Reading the interface between a minibinder and an S100-Z-like protein

The target is protein S100-Z-like from the frog Pseudophryne corroboree. Its binding site is mostly helical, with nonpolar side chains lying among glutamates and other polar residues.

Target sequence: MPTQLETALEEMIAVFYEFSKQEGNQNLLTKGELQKLLQEELKLPEWTQKDPSYVDIILKTVDENKDGQVSFEEYAKLVSRLIQSYHDFNQ

The starting minibinder, 89 residues long: MSRLMRAAMLAVEAAFEEALADENDTEEDVEAMREGLSPDSKIIVRDLRNLMREQAKSYAKLNGYSDKLARKAVRHAIRAARRVVRRLN

In silico complex, binder last:
């Protein structure tokens, strides 16, 4: 039976690919797919709805050549930033 | 809390729980274990390792754990990631 660690990692992979397979390169997210993922799966706190610039700032931190595509590695960095932002705003 | 944030936070917590419970901490060469994986699986494992290193650093800082324990937790996460990608093939 899978461990708790394995189950959690599998879910993280599944969430990424659930959104990335919708358009274009199945291993990359468009910025639109990423924004949708953040809004639907992360259910960002209400403060992000009042100040959407935080979402734009977070998306900008994954900016490489702006093809509008985000790799799994960039997605992982974004997740780390979102967790930190959540902590900072809910203290 | 979202499904993704919950999964990421649970992954780092579970990795540290395994590291703390691991009495048989060998210096397994996780790099050698990667060489048996497909190119696509190697990429996923590498990216998960990078994620877990960032999360382990933050988690260790918040909980007063050593860098050594954080590196051990990452090794547990790498081993688990390998098992996951093999199942997904």
């Amino acid at each position: 039976m899978p461990t708790q660690l394995e189950t959690a990692l599998e879910e993280m992979i599944a969430v990424f690919y659930e959104f990335s397979k919708q358009e274009g390169n199945q291993n990359l997210l468009t910025k639109g797919e990423l924004q949708k993922l953040l809004q639907e799966e992360l259910k960002l706190p209400e403060w992000t709805q009042k100040d959407p610039s935080y979402v734009d700032i977070i998306l900008k931190t994954v900016d490489e050549n702006k093809d509008g595509q985000v790799s799994f590695e960039e997605y992982a960095k974004l997740v780390s930033r979102l967790i930190q932002s959540y902590h900072d705003f809910n203290q | 809390m979202s499904r993704l944030m919950r999964a990421a936070m649970l992954a780092v917590e579970a990795a540290f729980e395994e590291a703390l419970a691991d009495e048989n901490d060998t210096e397994e060469d996780v790099e050698a274990m990667r060489e048996g994986l497909s190119p696509d699986s190697k990429i996923i494992v590498r990216d998960l390792r990078n994620l877990m290193r960032e999360q382990a650093k933050s988690y260790a800082k918040l909980n007063g754990y050593s860098d050594k324990l954080a590196r051990k937790a990452v090794r547990h996460a790498i081993r688990a990631a390998r098992r996951v990608v093999r199942r997904l093939n």

Binding has not been measured, and every structure and outcome here is a computed prediction. Each step mutates the running best, which at first is the starting design.

Step 1. Q: Binder Met5 rests on target Leu42 and Tyr86, and binder Arg83 forms a salt bridge with target Glu6. What consequence do M5F and R83Y have for binding? A: Essentially none is predicted, so the start stays. Phe5 meets target Leu42, Leu82 and Ile83, while Tyr83 lies against target Pro2 and Glu6. That glutamate loses its bridges to binder positions 83 and 87, a cost the new packing may offset.

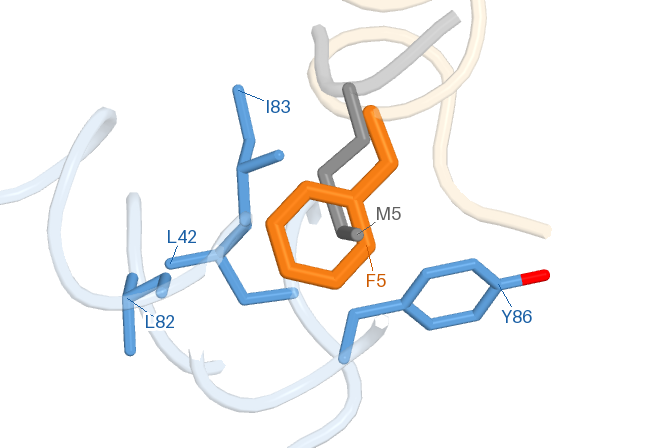
M5F, with the old side chain gray, the new one orange, and target Leu42, Leu82, Ile83 and Tyr86 blue. Each close-up shows one of several predicted models, with close polar atoms joined by dashes; the text counts only contacts that most of the models share.

Step 2. Q: Binder Met5 contacts target Leu42 and Tyr86, and binder Ala15 contacts target Leu5. Does the M5T and A15L variant outperform the running best? A: No, predicted performance is on par, and neither mutation is kept. Thr5 only grazes target Glu41 and Leu42, Leu15 stays on target Leu5, and binder Ala8 and Ala11 lose some packing. A large side chain at position 5 seems dispensable, unless the leucine compensates.

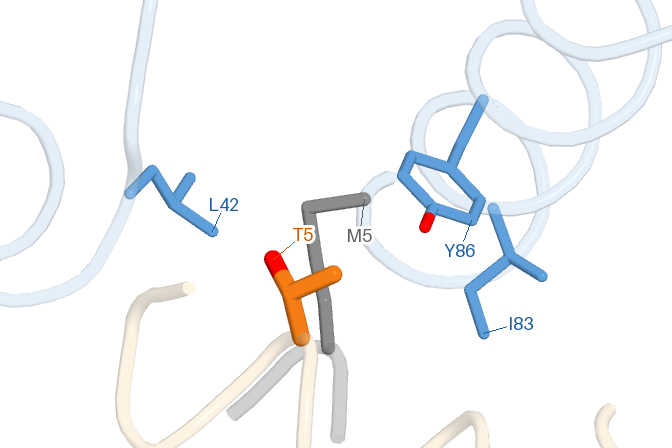
M5T beside target Leu42, Ile83 and Tyr86.

Step 3. Q: Binder Glu18 lies on target Leu5, and binder Arg83 pairs with target Glu6. With E18D and R83Q, is binding tightened or loosened? A: Seemingly neither in the model, and the start remains. Both shorter side chains nearly lose touch with their partners, suggesting that neither original contact contributes much.

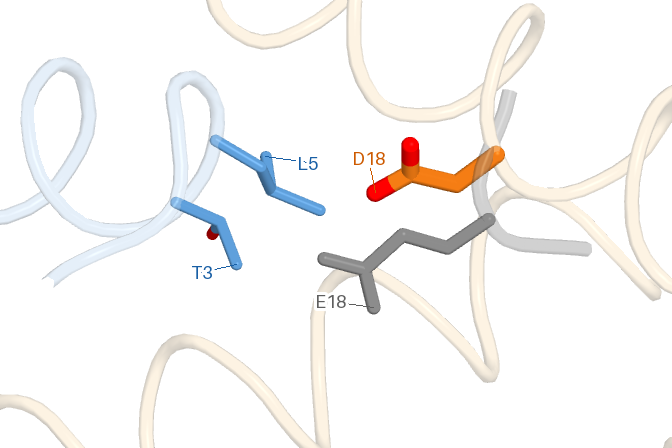
E18D near target Thr3 and Leu5.

Step 4. Q: Binder Glu18, in helix 1, leans on target Leu5. Does the variant with E18D alone bind less well than the running best? A: No, it is predicted to bind about as well, and is not adopted. Asp18 hardly reaches the leucine. An acidic side chain probably gains little from this nonpolar neighbor at either length.

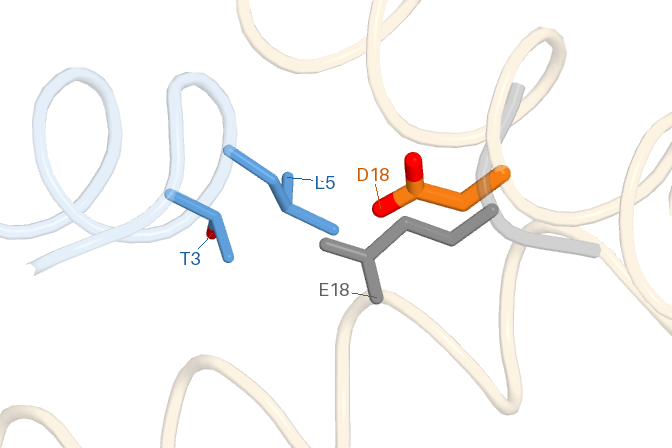
E18D as a single mutation, with target Thr3 and Leu5.

Step 5. Q: In binder helix 2, Arg46 brushes target Glu73, and Leu48 sits against target Ile13 and Phe72. If you tried R46K and L48K, what would you anticipate? A: A steep decline in predicted binding, so both are dropped. The binder can no longer be placed reliably. Putting a charge on a hydrophobic surface at 48 is a likelier cause than the conservative swap at 46, though neither is tested alone.

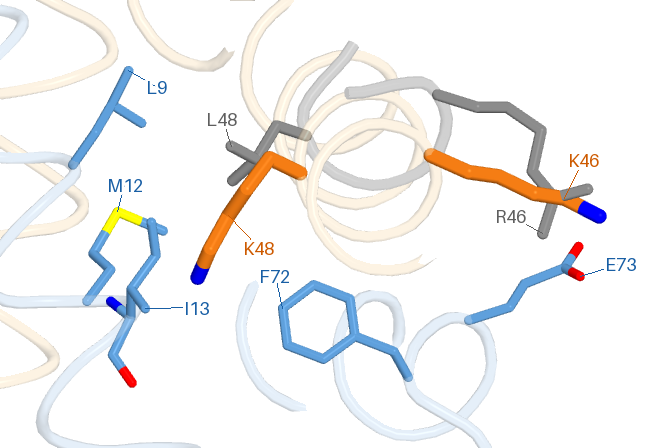
L48K and R46K with target Leu9, Met12, Ile13, Phe72 and Glu73.

Step 6. Q: Binder Leu4 nestles among target Met12, Leu42, Tyr75 and Val79, while binder Arg46 skims target Glu73. Compare the L4K and R46K variant with the running best: which binds more tightly? A: The running best, by a wide predicted margin, and it stays. The variant's position on the target is uncertain. Stripping water from a lysine to bury it in this pocket is probably costly, although R46K may contribute.

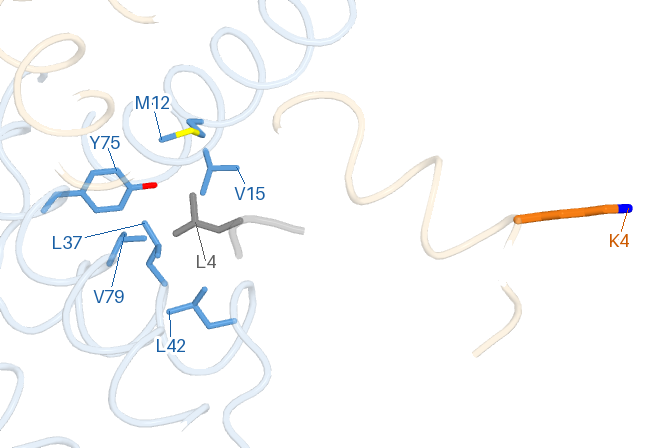
L4K laid onto the earlier design's pose, with target Met12, Val15, Leu37, Leu42, Tyr75 and Val79.

Step 7. Q: Binder Glu17 and Glu54 make only glancing contact with target Gln4 and Ser80, respectively. What consequence do E17D and E54R have? A: Computed binding is about unchanged, and neither is retained. Asp17 has no lasting partner, and Arg54 lies against target Lys77. Packing between two positively charged side chains plausibly brings little net benefit.

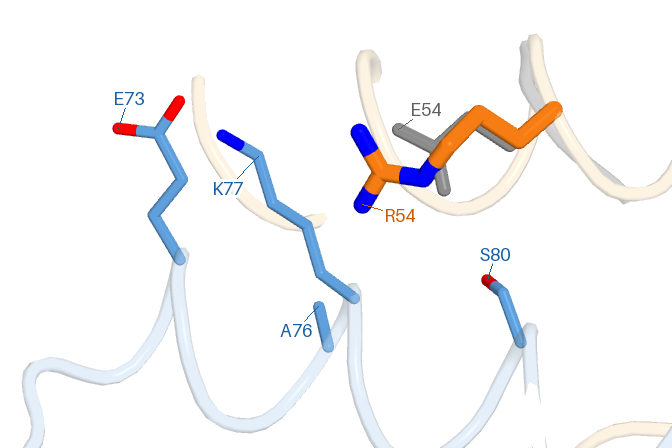
E54R near target Glu73, Ala76, Lys77 and Ser80.

Step 8. Q: Binder Arg3 forms salt bridges with target Glu11, Glu18 and Glu41 and touches Val15, while binder Ala11 meets target Leu9. Does the R3V and A11F variant outperform the running best? A: No, it is predicted to underperform badly and is discarded. No dependable arrangement of the complex emerges. Valine cannot form the salt bridges, and phenylalanine may crowd a space suited to alanine; either could be responsible.

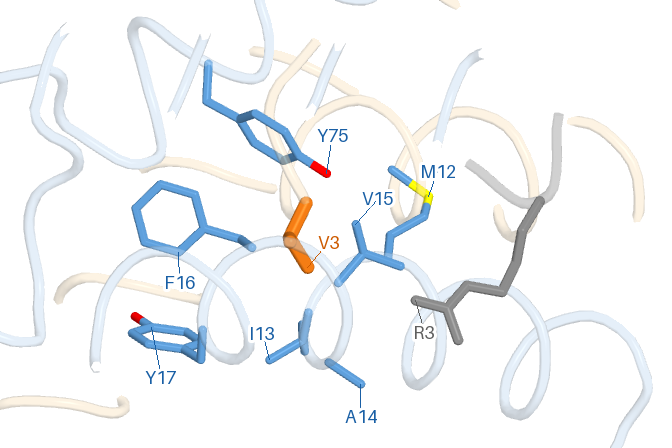
R3V laid onto the earlier design's pose, with target residues including Met12, Val15 and Tyr75.

Step 9. Q: Leu51, in binder helix 2, touches target Met12 and Ala76. With L51F, is binding tightened or loosened? A: Tightened, by the look of the prediction, and L51F joins the running best. Phe51 keeps both partners and adds target Val79, Ser80 and Ile83. Elsewhere, binder Leu10 reaches target Ala8, and binder Arg3 leaves target Val15. The broad ring probably fills a largely nonpolar hollow that leucine only partly occupies.

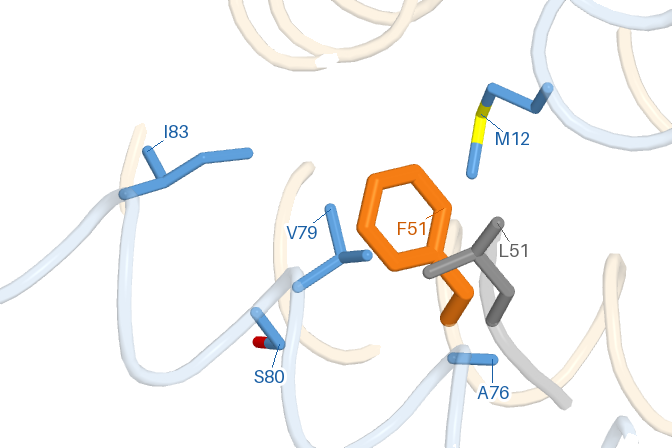
L51F among target Met12, Ala76, Val79, Ser80 and Ile83.

Step 10. Q: Binder Leu4 now rests on target Tyr75 and Val79. Does the L4Y variant bind less well than the running best? A: Yes, less well in the prediction, so leucine stays. Tyr4 adds target Met12 and Val15, but other packing shifts, and binder Phe51 loses target Val79. The bulky ring and its hydroxyl may fit poorly here. Touching more of the target need not mean fitting it better.

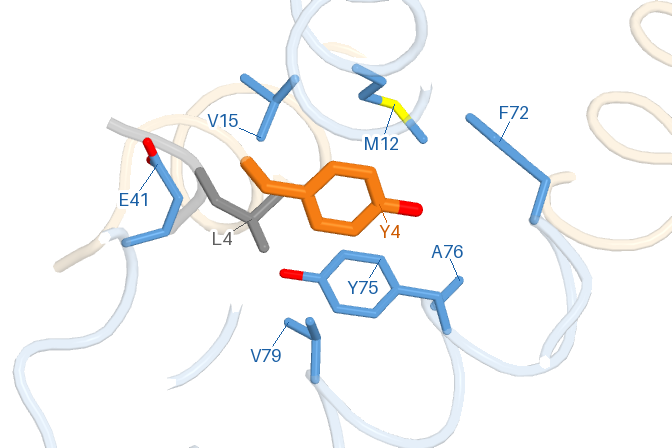
L4Y with target residues including Met12, Val15, Tyr75 and Val79.

Step 11. Q: Binder Glu17 grazes target Gln4, and binder Asp40 has no consistent partner. If you tried E17Q and D40Q, what would you anticipate? A: An improvement in predicted binding, and both are carried forward. Gln40 hydrogen-bonds to target Tyr17 and lies against Asn27 in a target loop, while Gln17 holds no contact. The longer reach at 40 is the likelier explanation, but both mutations remove negative charge, which may help against an acidic target.

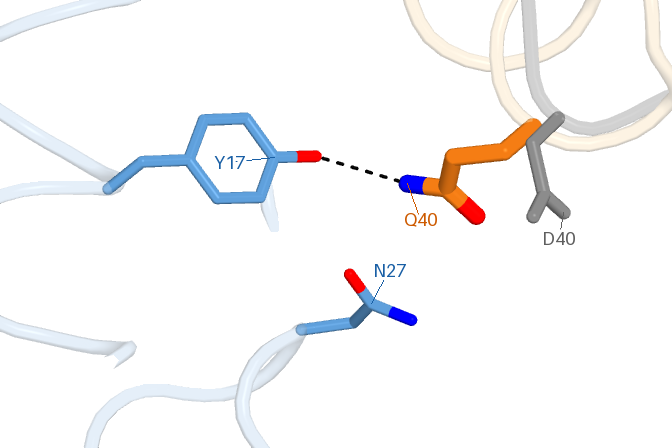
D40Q with target Tyr17 and Asn27.

Step 12. Q: Binder Phe51 spans target Met12, Ala76, Val79, Ser80 and Ile83, and binder Arg87 bridges target Glu6 and Glu10. Compare the F51R and R87W variant with the running best: which binds more tightly? A: The running best, by far in the model, so it stands. Arg51 reaches only target Ala76 and Lys77, and Trp87 trades the salt bridges for packing against target Pro2 and Glu6. Lost hydrophobic filling and lost charge pairing may both matter.

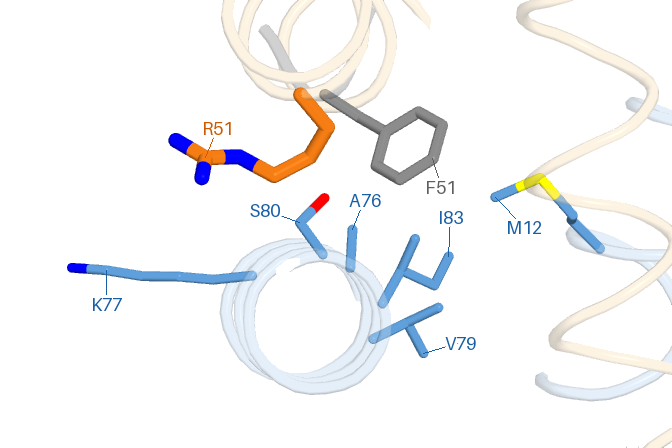
F51R with target Met12, Ala76, Lys77, Val79, Ser80 and Ile83.

Step 13. Q: Binder Gln40 hydrogen-bonds to target Tyr17 and touches target Asn27. What consequence does Q40H have? A: Practically none is predicted, and glutamine stays. His40 preserves both interactions, and binder Leu10 picks up target Gln4 and Ala8. Histidine can also donate and accept hydrogen bonds, so it appears to do the same job.

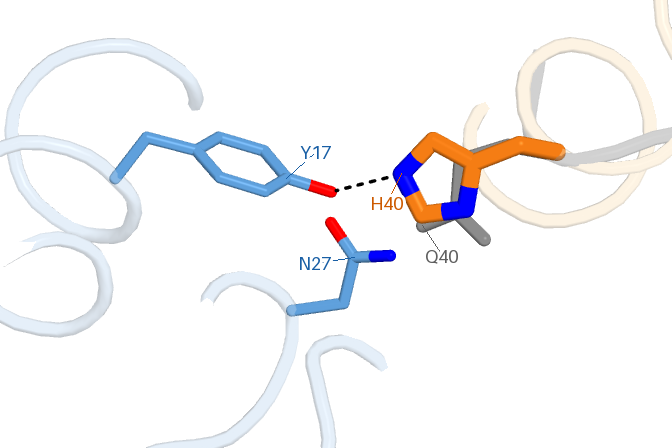
Q40H beside target Tyr17 and Asn27.

Step 14. Q: Binder Met9 lies on target Ile83 and Tyr86, while binder Gln17 has no regular partner. Does the M9W and Q17Y variant outperform the running best? A: No, its predicted binding is far weaker, and it is set aside. Trp9 keeps both contacts and adds target His87, the new tyrosine finds no partner, and binder Phe51 loses target Ala76. Tryptophan may disturb how the binder sits, but the contacts do not explain so large a drop.

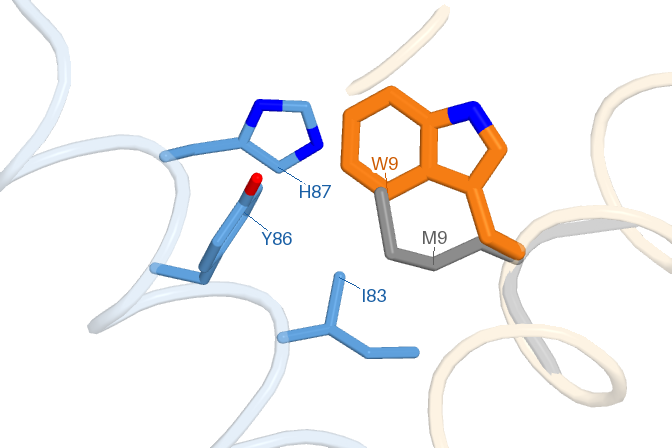
M9W against target Ile83, Tyr86 and His87.

Step 15. Q: Ala81, in binder helix 3, just reaches target Leu9. With A81K, is binding tightened or loosened? A: Greatly loosened, judging by the prediction, so alanine remains. Lys81 gains a salt bridge to target Glu10 and contacts target Ile13. However, binder Ile44 loses target Ile13 and Phe72, and binder Gln40 loses its hydrogen bond to target Tyr17. The long side chain seems to displace helix 2, at a cost the salt bridge cannot repay.

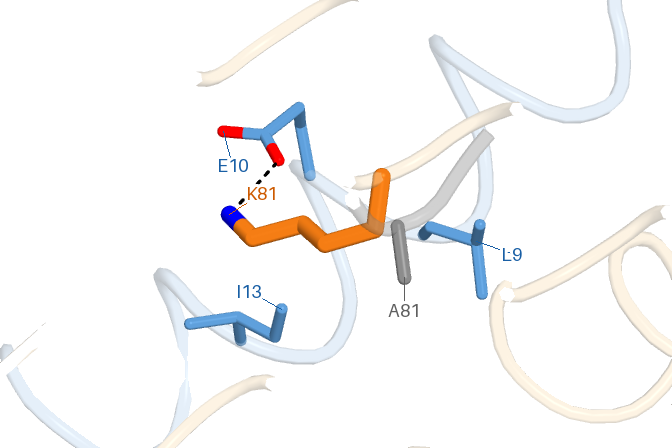
A81K near target Leu9, Glu10 and Ile13.

Step 16. Q: Binder Leu4 contacts target Met12, Leu42, Tyr75 and Val79, and binder Ser58 skims target Gln84. Does the L4I and S58W variant bind less well than the running best? A: Yes, as modelled, and neither is kept. Ile4 exchanges target Met12 and Leu42 for Val15, Leu37 and Glu41, while Trp58 covers target Ile83, Gln84 and His87. Binder Met5, Met9 and Ile44 all lose packing. Altered branching at 4 or added bulk at 58 could be shifting the fit.

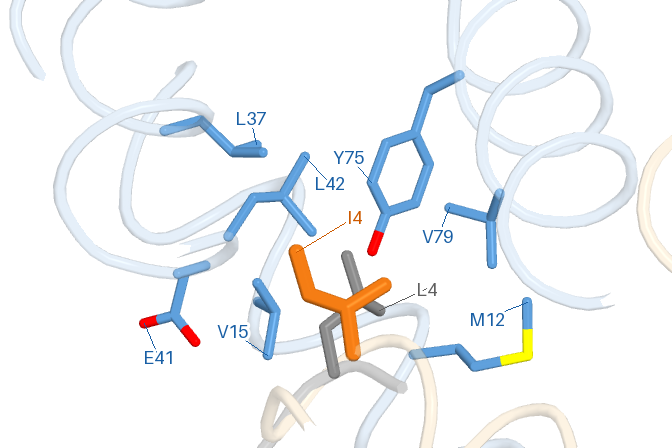
L4I among target Met12, Val15, Leu37, Glu41, Leu42, Tyr75 and Val79.

Step 17. Q: Binder Leu4 occupies that same nonpolar pocket, and binder Val84 rests on target Glu6 and Glu10. If you tried L4K and V84G, what would you anticipate? A: A large decline in expected binding, leaving the running best unchanged. The model cannot settle on a placement. The parallel with step 6 points toward Lys4, although glycine also removes a side chain and may destabilize helix 3.

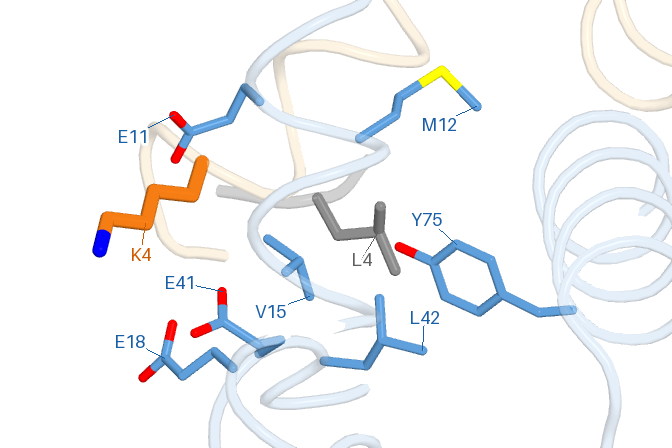
L4K laid onto the earlier design's pose, with target residues including Glu11, Met12, Glu41, Leu42 and Tyr75.

Step 18. Q: Binder Ala7 touches target Glu11. Binder Asp47 lies against target Phe72 and Glu73, hydrogen-bonding to the glutamate's backbone while close to its negative charge. Compare the A7E and D47S variant with the running best: which binds more tightly? A: The variant is predicted to, and it becomes the running best. Ser47 keeps the packing and hydrogen bond, and Glu7 still touches target Glu11, though binder Leu4 and Phe51 lose some packing. Relief of repulsion at 47 is a plausible reason, but the mutations are not tested separately.

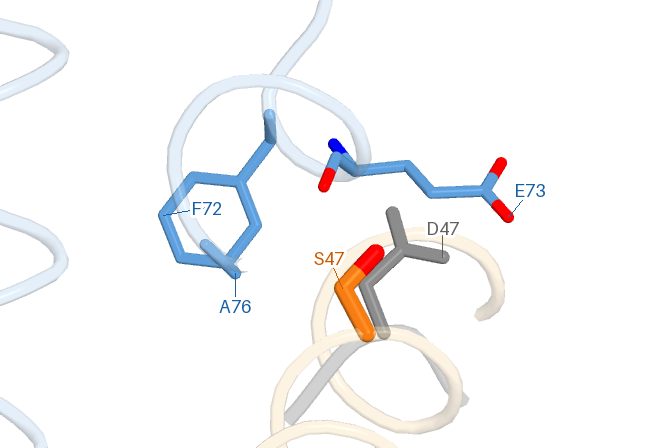
D47S beside target Phe72, Glu73 and Ala76.

The best design overall carries A7E, E17Q, D40Q, D47S and L51F. Its interface is confidently modelled, and its predicted binding is far better than that of the start.

Final sequence: MSRLMREAMLAVEAAFQEALADENDTEEDVEAMREGLSPQSKIIVRSLRNFMREQAKSYAKLNGYSDKLARKAVRHAIRAARRVVRRLN

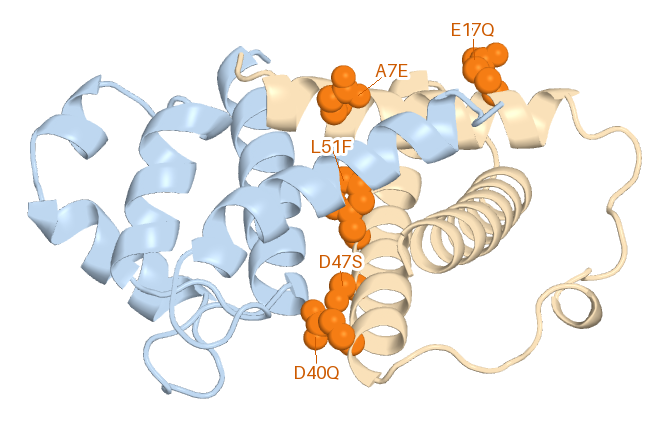
The final complex, with the target pale blue, the binder pale orange, and side chains that differ from the start as orange spheres.

The predictions favor a hydrophobic center built from binder positions 4, 48 and 51 around target Met12. Phenylalanine at 51 has the clearest support, since it helps on its own. Leucine is preferred to tyrosine at 4, and the variants with isoleucine or lysine there also fare worse. Binder Leu48 and Ile44 supply nonpolar cover for target Ile13 and Phe72.

Around that center, the favored designs have glutamine or histidine at 40 to hydrogen-bond with target Tyr17, and a small neutral serine at 47 beside target Glu73. Binder Arg3 and Arg87 appear worth keeping opposite the target's glutamates, though that evidence comes from paired mutations. Binder positions 5, 18, 54 and 83 tolerate the replacements tried.

The predictions argue against lysine in place of the small Ala81 and, less directly, against positive charge at binder positions 4, 48 and 51 or large aromatic rings at 9, 11 and 58. They favor added contact only where it leaves the central packing largely intact.